Designing a nanobody against bacterial ribosomal protein uL18

How can a binder grip a surface where arginines crowd around exposed hydrophobic side chains? Covering the greasy groups releases water favorably, but burying the neighboring charges is costly unless they find new partners. This was the problem posed by uL18, a protein of the large ribosomal subunit. All structures and outcomes here were computed, and none was checked by experiment.

Target sequence: MKTTRRDATRSRHQRVRRKVVGTAERPRLAVFRSNQHIYAQVIDDAQQHTLAAASTVESDLKSSSGATCDASTAVGKLVAERAIEKGIKAVVFDRGGNLYHGRVKALADAAREAGLEF

Starting nanobody: QVQLQESGGGLVQAGGSLRLSCTASGRTFEIIAMGWFRQAPGKDREFVAAISWVGGDTYNAGSVKGRFTISRDNAKNTVYLQMNSLKPEDTAVYYCAADVPNRYNPAEGIFYWGQGTQVTVSS

This is the structural model for those sequences.
């Protein structure tokens, strides 16, 4: 049973994960992973507009395994390059509830190496 | 600071099951995600499974997919690793980890680790 409001009065103000919000000046670099792929988007949350994106499902990054750290490094580099081409220098990193480890960390490291500040 | 206490390890025959537990204490409100890692003798520590603290989304390493299930009991600040269909290659020290935002760069995580619990799978 979903307790949208029945439990809300008693418990909703407990542990709600803090939202990461991007702006035009410092957009949000959001990471989503699945078992087979990883996706990255650079988002202006005020306009709800994606400014750059990259993923392992693209033809340029397509490989036999989108679930590796090497593939995540490639995604991080590419999304950062695309963001920088649009004049974006700094982002806020939104890894969601993912561990800062493995594929997510590889993506972040690559994005920083390519020139994004966060 | 977060402290982690693991339990549930032991000796089991191949094909058997074990359930590991890890209880977090201290500043548990800072935890973003918890997970399990393992280290076999002579090998690097490797990721096994993780669960987000809020929302409860889970993911597993490919080598344990379909056999291991991570879960949590928020009221007890405890995560569990249910290990089924155990194989000799699952033999390792299993470590619980808690991922907390780095104070100097909140985009990154600082891991707190438990002491480890030995799992031995005999054939």
């Amino acid at each position: 049973m979903k307790t949208t409001r029945r439990d809300a009065t008693r418990s909703r103000h407990q542990r709600v994960r803090r939202k990461v919000v991007g702006t035009a000046e410092r957009p949000r670099l959001a990471v989503f992973r699945s078992n087979q792929h990883i996706y990255a988007q650079v988002i202006d949350d005020a306009q709800q507009h994606t400014l750059a994106a990259a993923s392992t499902v693209e033809s340029d990054l397509k490989s036999s395994s989108g679930a590796t750290c090497d593939a995540s490094t490639a995604v991080g580099k590419l999304v950062a390059e695309r963001a920088i081409e649009k004049g974006i220098k700094a982002v806020v990193f939104d890894r969601g509830g993912n561990l800062y480890h493995g594929r997510v960390k590889a993506l972040a490291d690559a994005a920083r190496e390519a020139g994004l500040e966060f | 600071q977060v402290q982690l206490q693991e339990s549930g390890g032991g000796l089991v025959q191949a094909g058997g099951s074990l359930r590991l537990s890890c209880t977090a204490s201290g500043r548990t409100f800072e935890i973003i995600a918890m997970g399990w890692f393992r280290q076999a003798p002579g090998k690097d520590r490797e990721f096994v499974a993780a669960i987000s603290w809020v929302g409860g989304d889970t993911y597993n390493a490919g080598s344990v997919k379909g056999r291991f299930t991570i879960s949590r009991d928020n009221a007890k600040n405890t995560v569990y690793l249910q290990m089924n269909s155990l194989k000799p290659e699952d033999t390792a020290v299993y470590y619980c980890a808690a991922d907390v935002p780095n104070r100097y760069n909140p985009a990154e995580g600082i891991f707190y680790w438990g002491q480890g619990t030995q799992v031995t799978v005999s054939s």

Residues are numbered sequentially along each chain, without an antibody numbering scheme. Initially, the nanobody's A33, F37, F47, A50, D99 and F111 surrounded target L99, while its D99 and E108 formed salt bridges with target R95 and R112, respectively. Each mutant was compared with the parent sequence, meaning the best design up to that point. All mutations were in the binder.

1. Y59S, in CDR2, reduced predicted binding. The tyrosine had rested against target R33 and hydrogen-bonded to the backbone of target L99. Serine made a hydrogen bond to R33 instead, which apparently did not repay the loss of the ring and its reach. The parent sequence was kept.

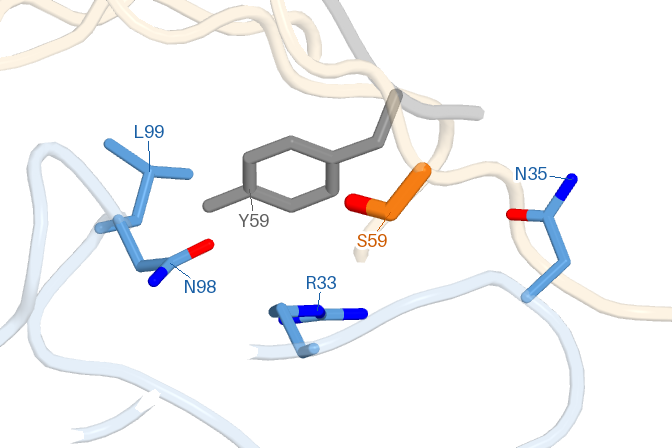
Y59S near target R33, N35, N98 and L99, with the old side chain in gray, the new one in orange and target residues in blue. Here and below, any dashes link polar atoms that lie close in one sampled model; the text goes by what most predictions agree on, which may be fewer bonds.

2. With F29I in CDR1 and P101G in CDR3, the modelled interface improved greatly. Binder F29 had only grazed target R15, and isoleucine found no lasting partner. Proline had brushed target R95, whereas glycine hydrogen-bonded to it through the backbone. The pose shifted: binder I32 and N102 also engaged R95, and binder R103 approached the like-charged target R28. Binder V54, A107 and E108 lost their packing against target R17, F93 and Y100, respectively. Glycine's flexibility may have let CDR3 settle around R95, but neither mutation was tried alone. This mutant became the parent sequence.

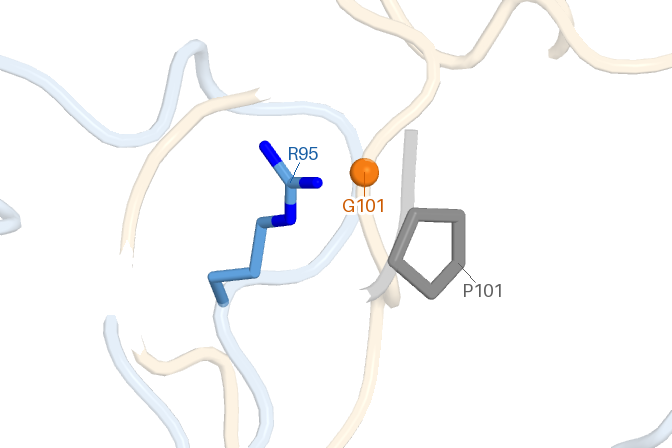
P101G beside target R95.

3. E108Y with F111W, both in CDR3, ranked far worse. Binder E108 had by now been only skimming target Y100, while F111 lay against target L99. No reliable pose emerged for the mutant. Tryptophan may have crowded L99, though losing an acid near a basic surface could also have mattered.

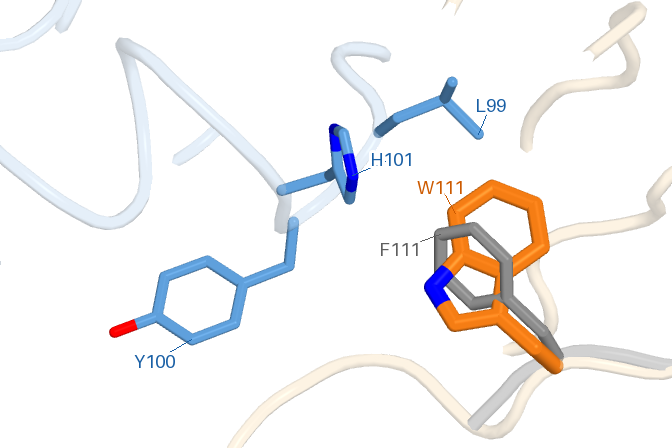
F111W, overlaid on the parent's pose, with target L99, Y100 and H101.

4. Combining Y59D with Y104D in CDR3 made predicted binding much weaker. Aspartate 59 stayed against target R33 and formed a salt bridge with the target's R103, but lost the bond to the L99 backbone. Binder Y104 had covered target V92 and D94, and its replacement made no persistent contact. The pose moved, and binder I32 and G101 let go of target R95. This pair alone could not show which mutation did the harm.

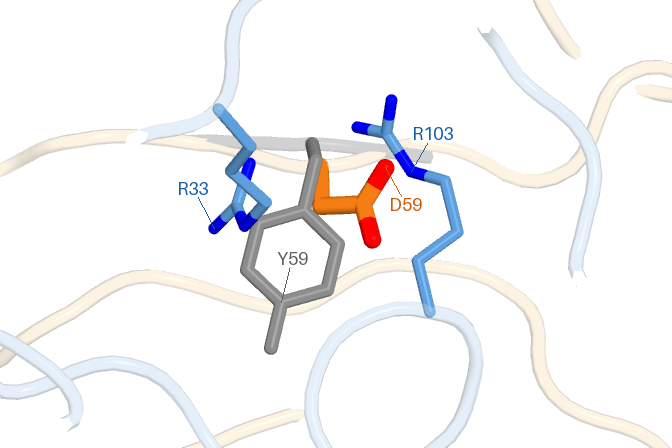
Y59D with target R33 and R103, the old binder overlaid on the new pose.

5. Y59D by itself also underperformed badly in silico. The salt bridge to the target's R103 formed again, and binder F47 and T58 gained contacts with target H101 and R33. However, the bond to the target L99 backbone disappeared, as did backbone hydrogen bonds from binder N60 to target N35 and from binder N105 to target F93. Like serine, aspartate was probably too short to do tyrosine's job, even with a complementary charge nearby.

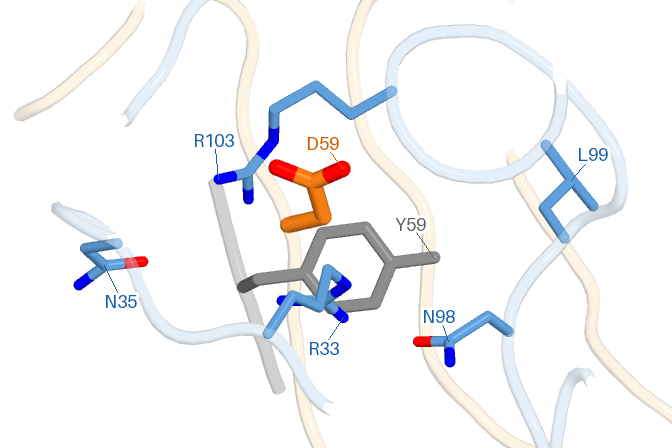
Y59D among target R33, N35, N98, L99 and R103.

6. The CDR3 pair D99V and A107E ranked far below the parent sequence. Binder D99 had paired with target R95, touched target L99 and hydrogen-bonded to the backbone of target Y100. Binder A107 had sat at the fringe of target Y100 and R112. The mutant could not be placed with confidence. Valine cannot supply aspartate's polar bonds, a plausible cause, although the glutamate may have contributed.

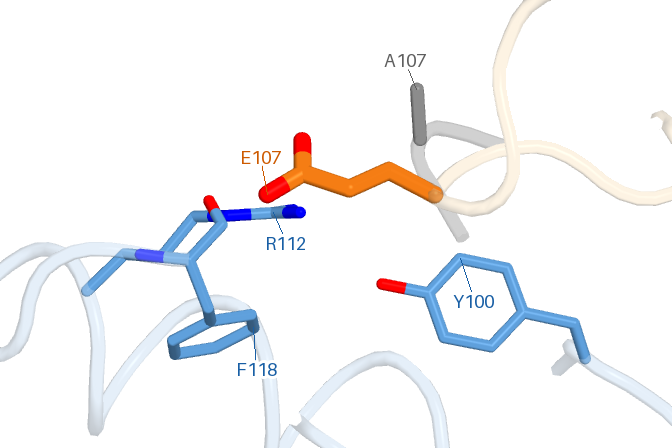
A107E, overlaid on the parent's pose, near target Y100, R112 and F118.

7. Predicted binding was stronger with G109E, in CDR3. Glycine had made only glancing contact with target Y100, whereas glutamate reached target H101, lying against it and forming a hydrogen bond. The gain probably came from adding an interaction where there had been no side chain to sacrifice. This mutant became the new parent sequence.

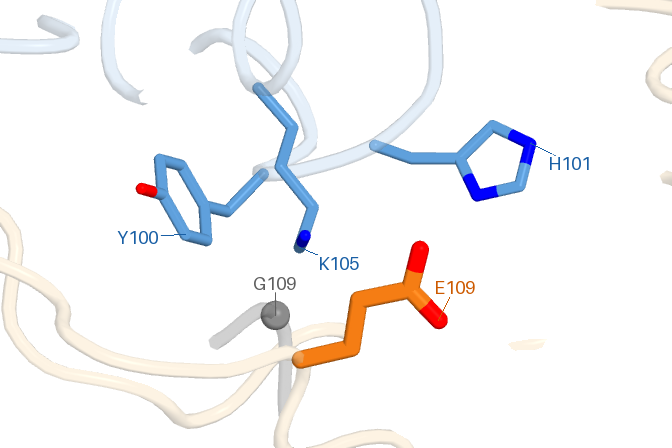
G109E with target Y100, H101 and K105.

8. The modelled interface deteriorated sharply with D99E. Glutamate kept the charge that had paired with target R95, yet no dependable pose was found. One extra methylene may have prevented the carboxylate from meeting both R95 and the target Y100 backbone, so geometry seemed to matter as well as charge.

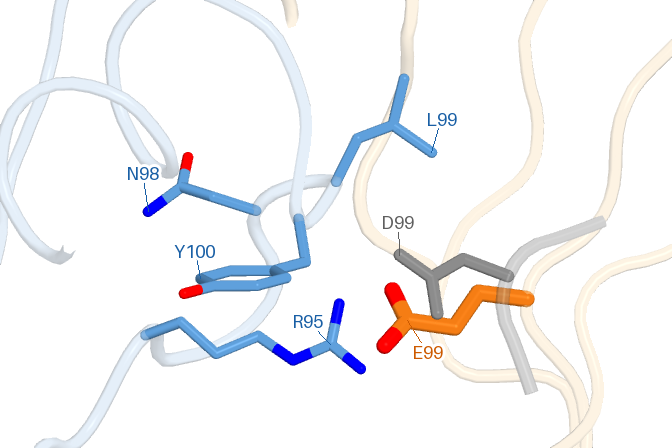
D99E, overlaid on the parent's pose, with target R95, N98, L99 and Y100.

9. I32L, in CDR1, left predicted binding essentially unchanged. Leucine nestled against target R95 and G97 just as isoleucine had, suggesting that either shape of this hydrocarbon side chain fitted. The parent sequence retained isoleucine.

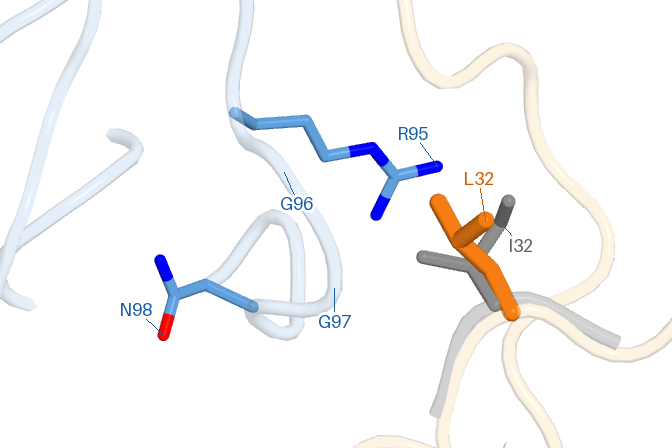
I32L beside target R95, G96, G97 and N98.

10. P106V, in CDR3, greatly reduced predicted binding. The proline had sat among target F93, R95 and Y100, with its backbone hydrogen-bonded to target Y100 and R112. The valine mutant had no convincing pose. Since valine is also small and nonpolar, the missing ingredient was probably the ring's shape or its restraint on the loop.

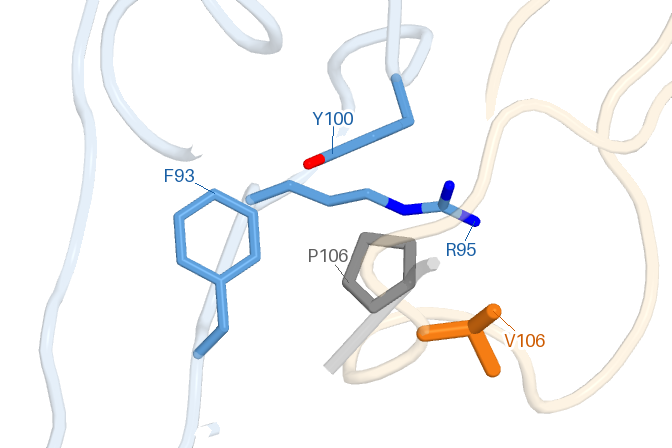
P106V with target F93, R95 and Y100.

11. D99W ranked much worse, and its placement was uncertain. Tryptophan offered more surface for target L99, but could not reproduce aspartate's salt bridge to target R95. Together with the valine and glutamate mutants, this suggested that the position needed a short acid.

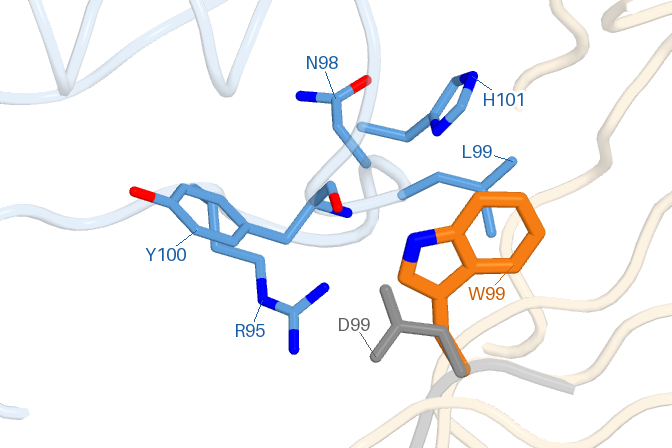
D99W, overlaid on the parent's pose, among target R95, N98, L99, Y100 and H101.

12. For Y104K with P106S, predicted binding fell steeply. Binder Y104 had lain across target V20, V92 and D94 and hydrogen-bonded to the V20 backbone, while P106 had occupied its niche by target F93. Neither replacement could be confidently located. Removing the proline had already proved costly, so the lysine's own effect remained unknown.

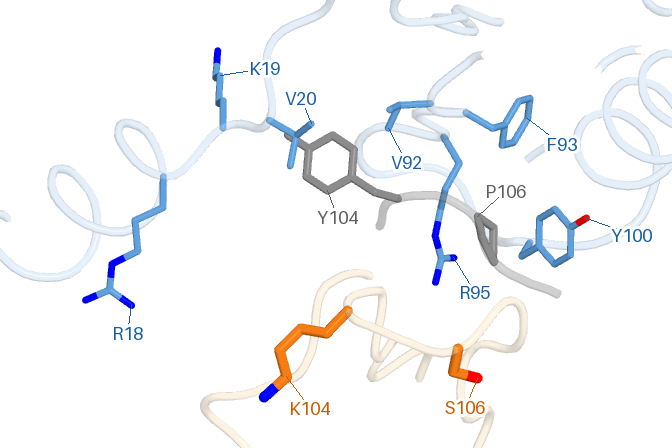
P106S and Y104K, overlaid on the parent's pose, with target R18, K19, V20, V92, F93, R95 and Y100.

13. I32V together with Y104H strongly underperformed in silico and gave no trustworthy pose. Valine shortened the side chain that met target R95 and G97. Histidine kept an aromatic ring but lacked tyrosine's reach toward the target V20 backbone. Either loss could have been responsible.

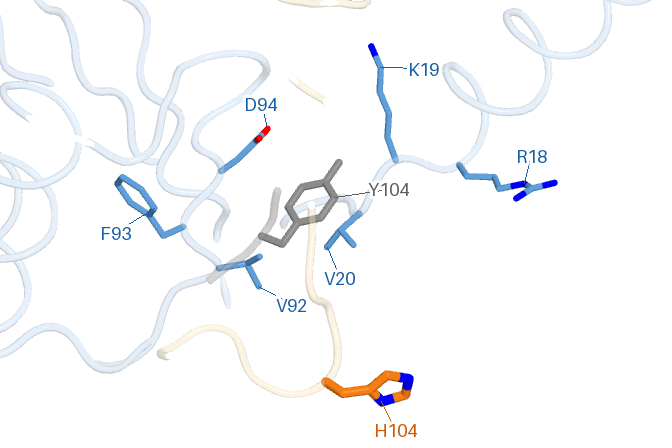
Y104H, overlaid on the parent's pose, near target R18, K19, V20, V92, F93 and D94.

14. R103S and N105M, in CDR3, together weakened predicted binding severely. Despite lying near target R28, the binder's R103 had formed a salt bridge with target D94, touched G96 and paired backbones with R95. Binder N105 had contacted target V92 and F118 and bonded to the F93 backbone through both its own backbone and its side chain. No clear pose remained. Losing these polar side chains may have loosened CDR3 from the target's strand, but their effects were not separated.

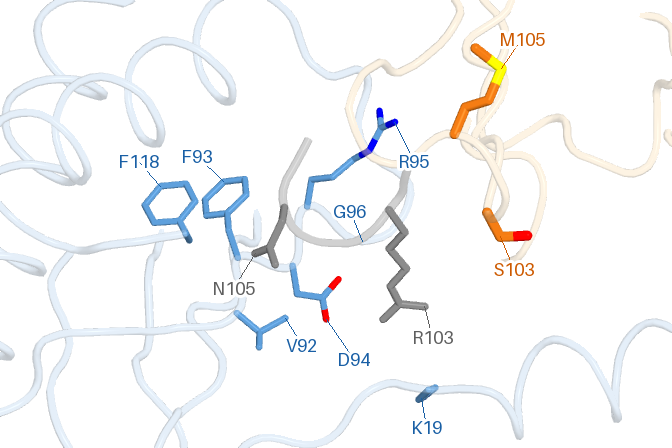
N105M and R103S, overlaid on the parent's pose, with target K19, V92, F93, D94, R95, G96 and F118.

15. The mutant carrying I32Y and A107Y ranked far worse, without a reliable placement. One tyrosine replaced the isoleucine against target R95 and G97, and the other an alanine that scarcely met target Y100 and R112. Crowding at either site was possible but unproven.

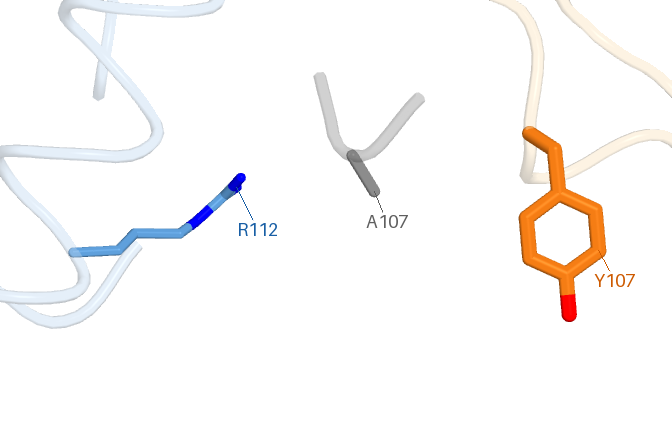
A107Y, overlaid on the parent's pose, beside target R112.

16. With E30L and I32V, both in CDR1, the modelled interface deteriorated markedly and the pose was unresolved. Binder E30 had hardly reached target R15, so its contacts offered little explanation, though its charge might have helped from a distance. I32V, which trimmed the side chain facing target R95 and G97, had now appeared in two poor mutants, but never alone.

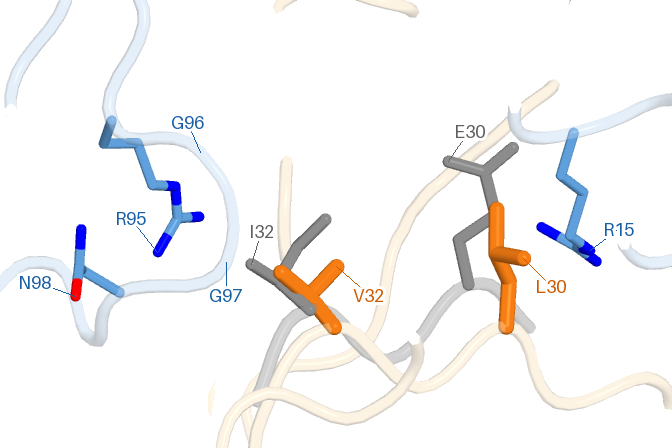
I32V and E30L, overlaid on the parent's pose, with target R15, R95, G96, G97 and N98.

17. S52E, in CDR2, left predicted binding far weaker. Serine had fitted against target G97, and the glutamate mutant yielded no credible pose. A longer, charged side chain probably had too little room so close to the target's backbone.

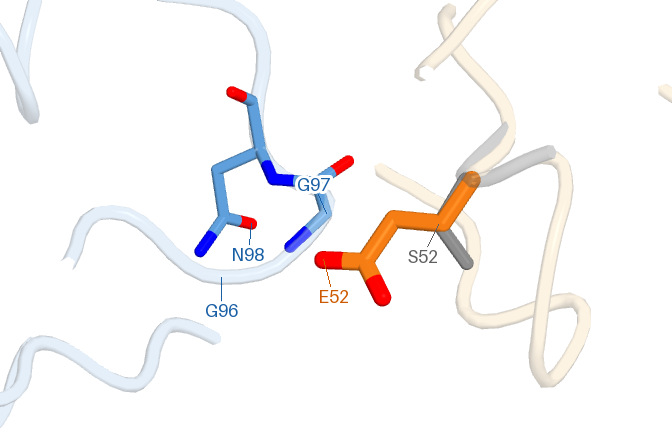
S52E, overlaid on the parent's pose, near target G96, G97 and N98.

The best design overall was mutant 7, carrying F29I, P101G and G109E. It ranked far better than the starting nanobody and had a confidently modelled interface.

Final sequence: QVQLQESGGGLVQAGGSLRLSCTASGRTIEIIAMGWFRQAPGKDREFVAAISWVGGDTYNAGSVKGRFTISRDNAKNTVYLQMNSLKPEDTAVYYCAADVGNRYNPAEEIFYWGQGTQVTVSS

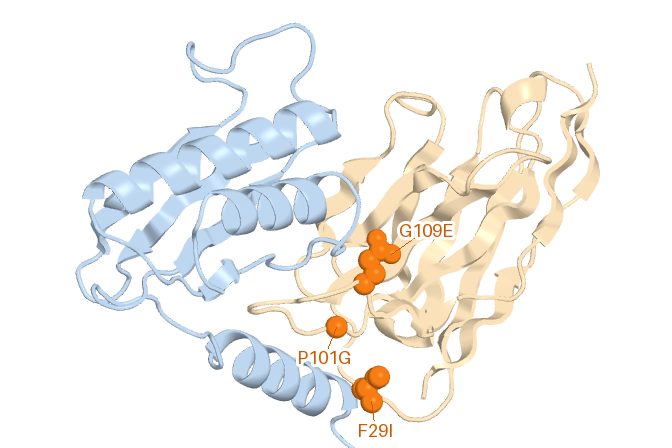
The final complex, with the target in pale blue, the binder in pale orange and side chains that differ from the start as orange spheres.

The predictions favored a binder that enclosed target L99 with nonpolar side chains (A33, F37, F47, A50 and F111) while satisfying the polar groups around it. That meant aspartate at binder position 99 for target R95, tyrosine at 59 to span target R33 and the L99 backbone, and glutamate at 109 for target H101. Beside target G97, they favored a small serine at 52 and isoleucine or leucine at 32.

They also favored a CDR3 that followed the target from V92 to G96, with proline at binder position 106. Binder G101, R103, Y104 and N105 supplied backbone bonds, a salt bridge to target D94 and cover for target V92, although each was changed only alongside another mutation. The changes to avoid were shortening binder Y59, enlarging D99 or S52, and replacing P106. Adding acids indiscriminately to this basic site was not rewarded: the modelled gain from extra charge came where the new side chain reached a partner without displacing an established contact.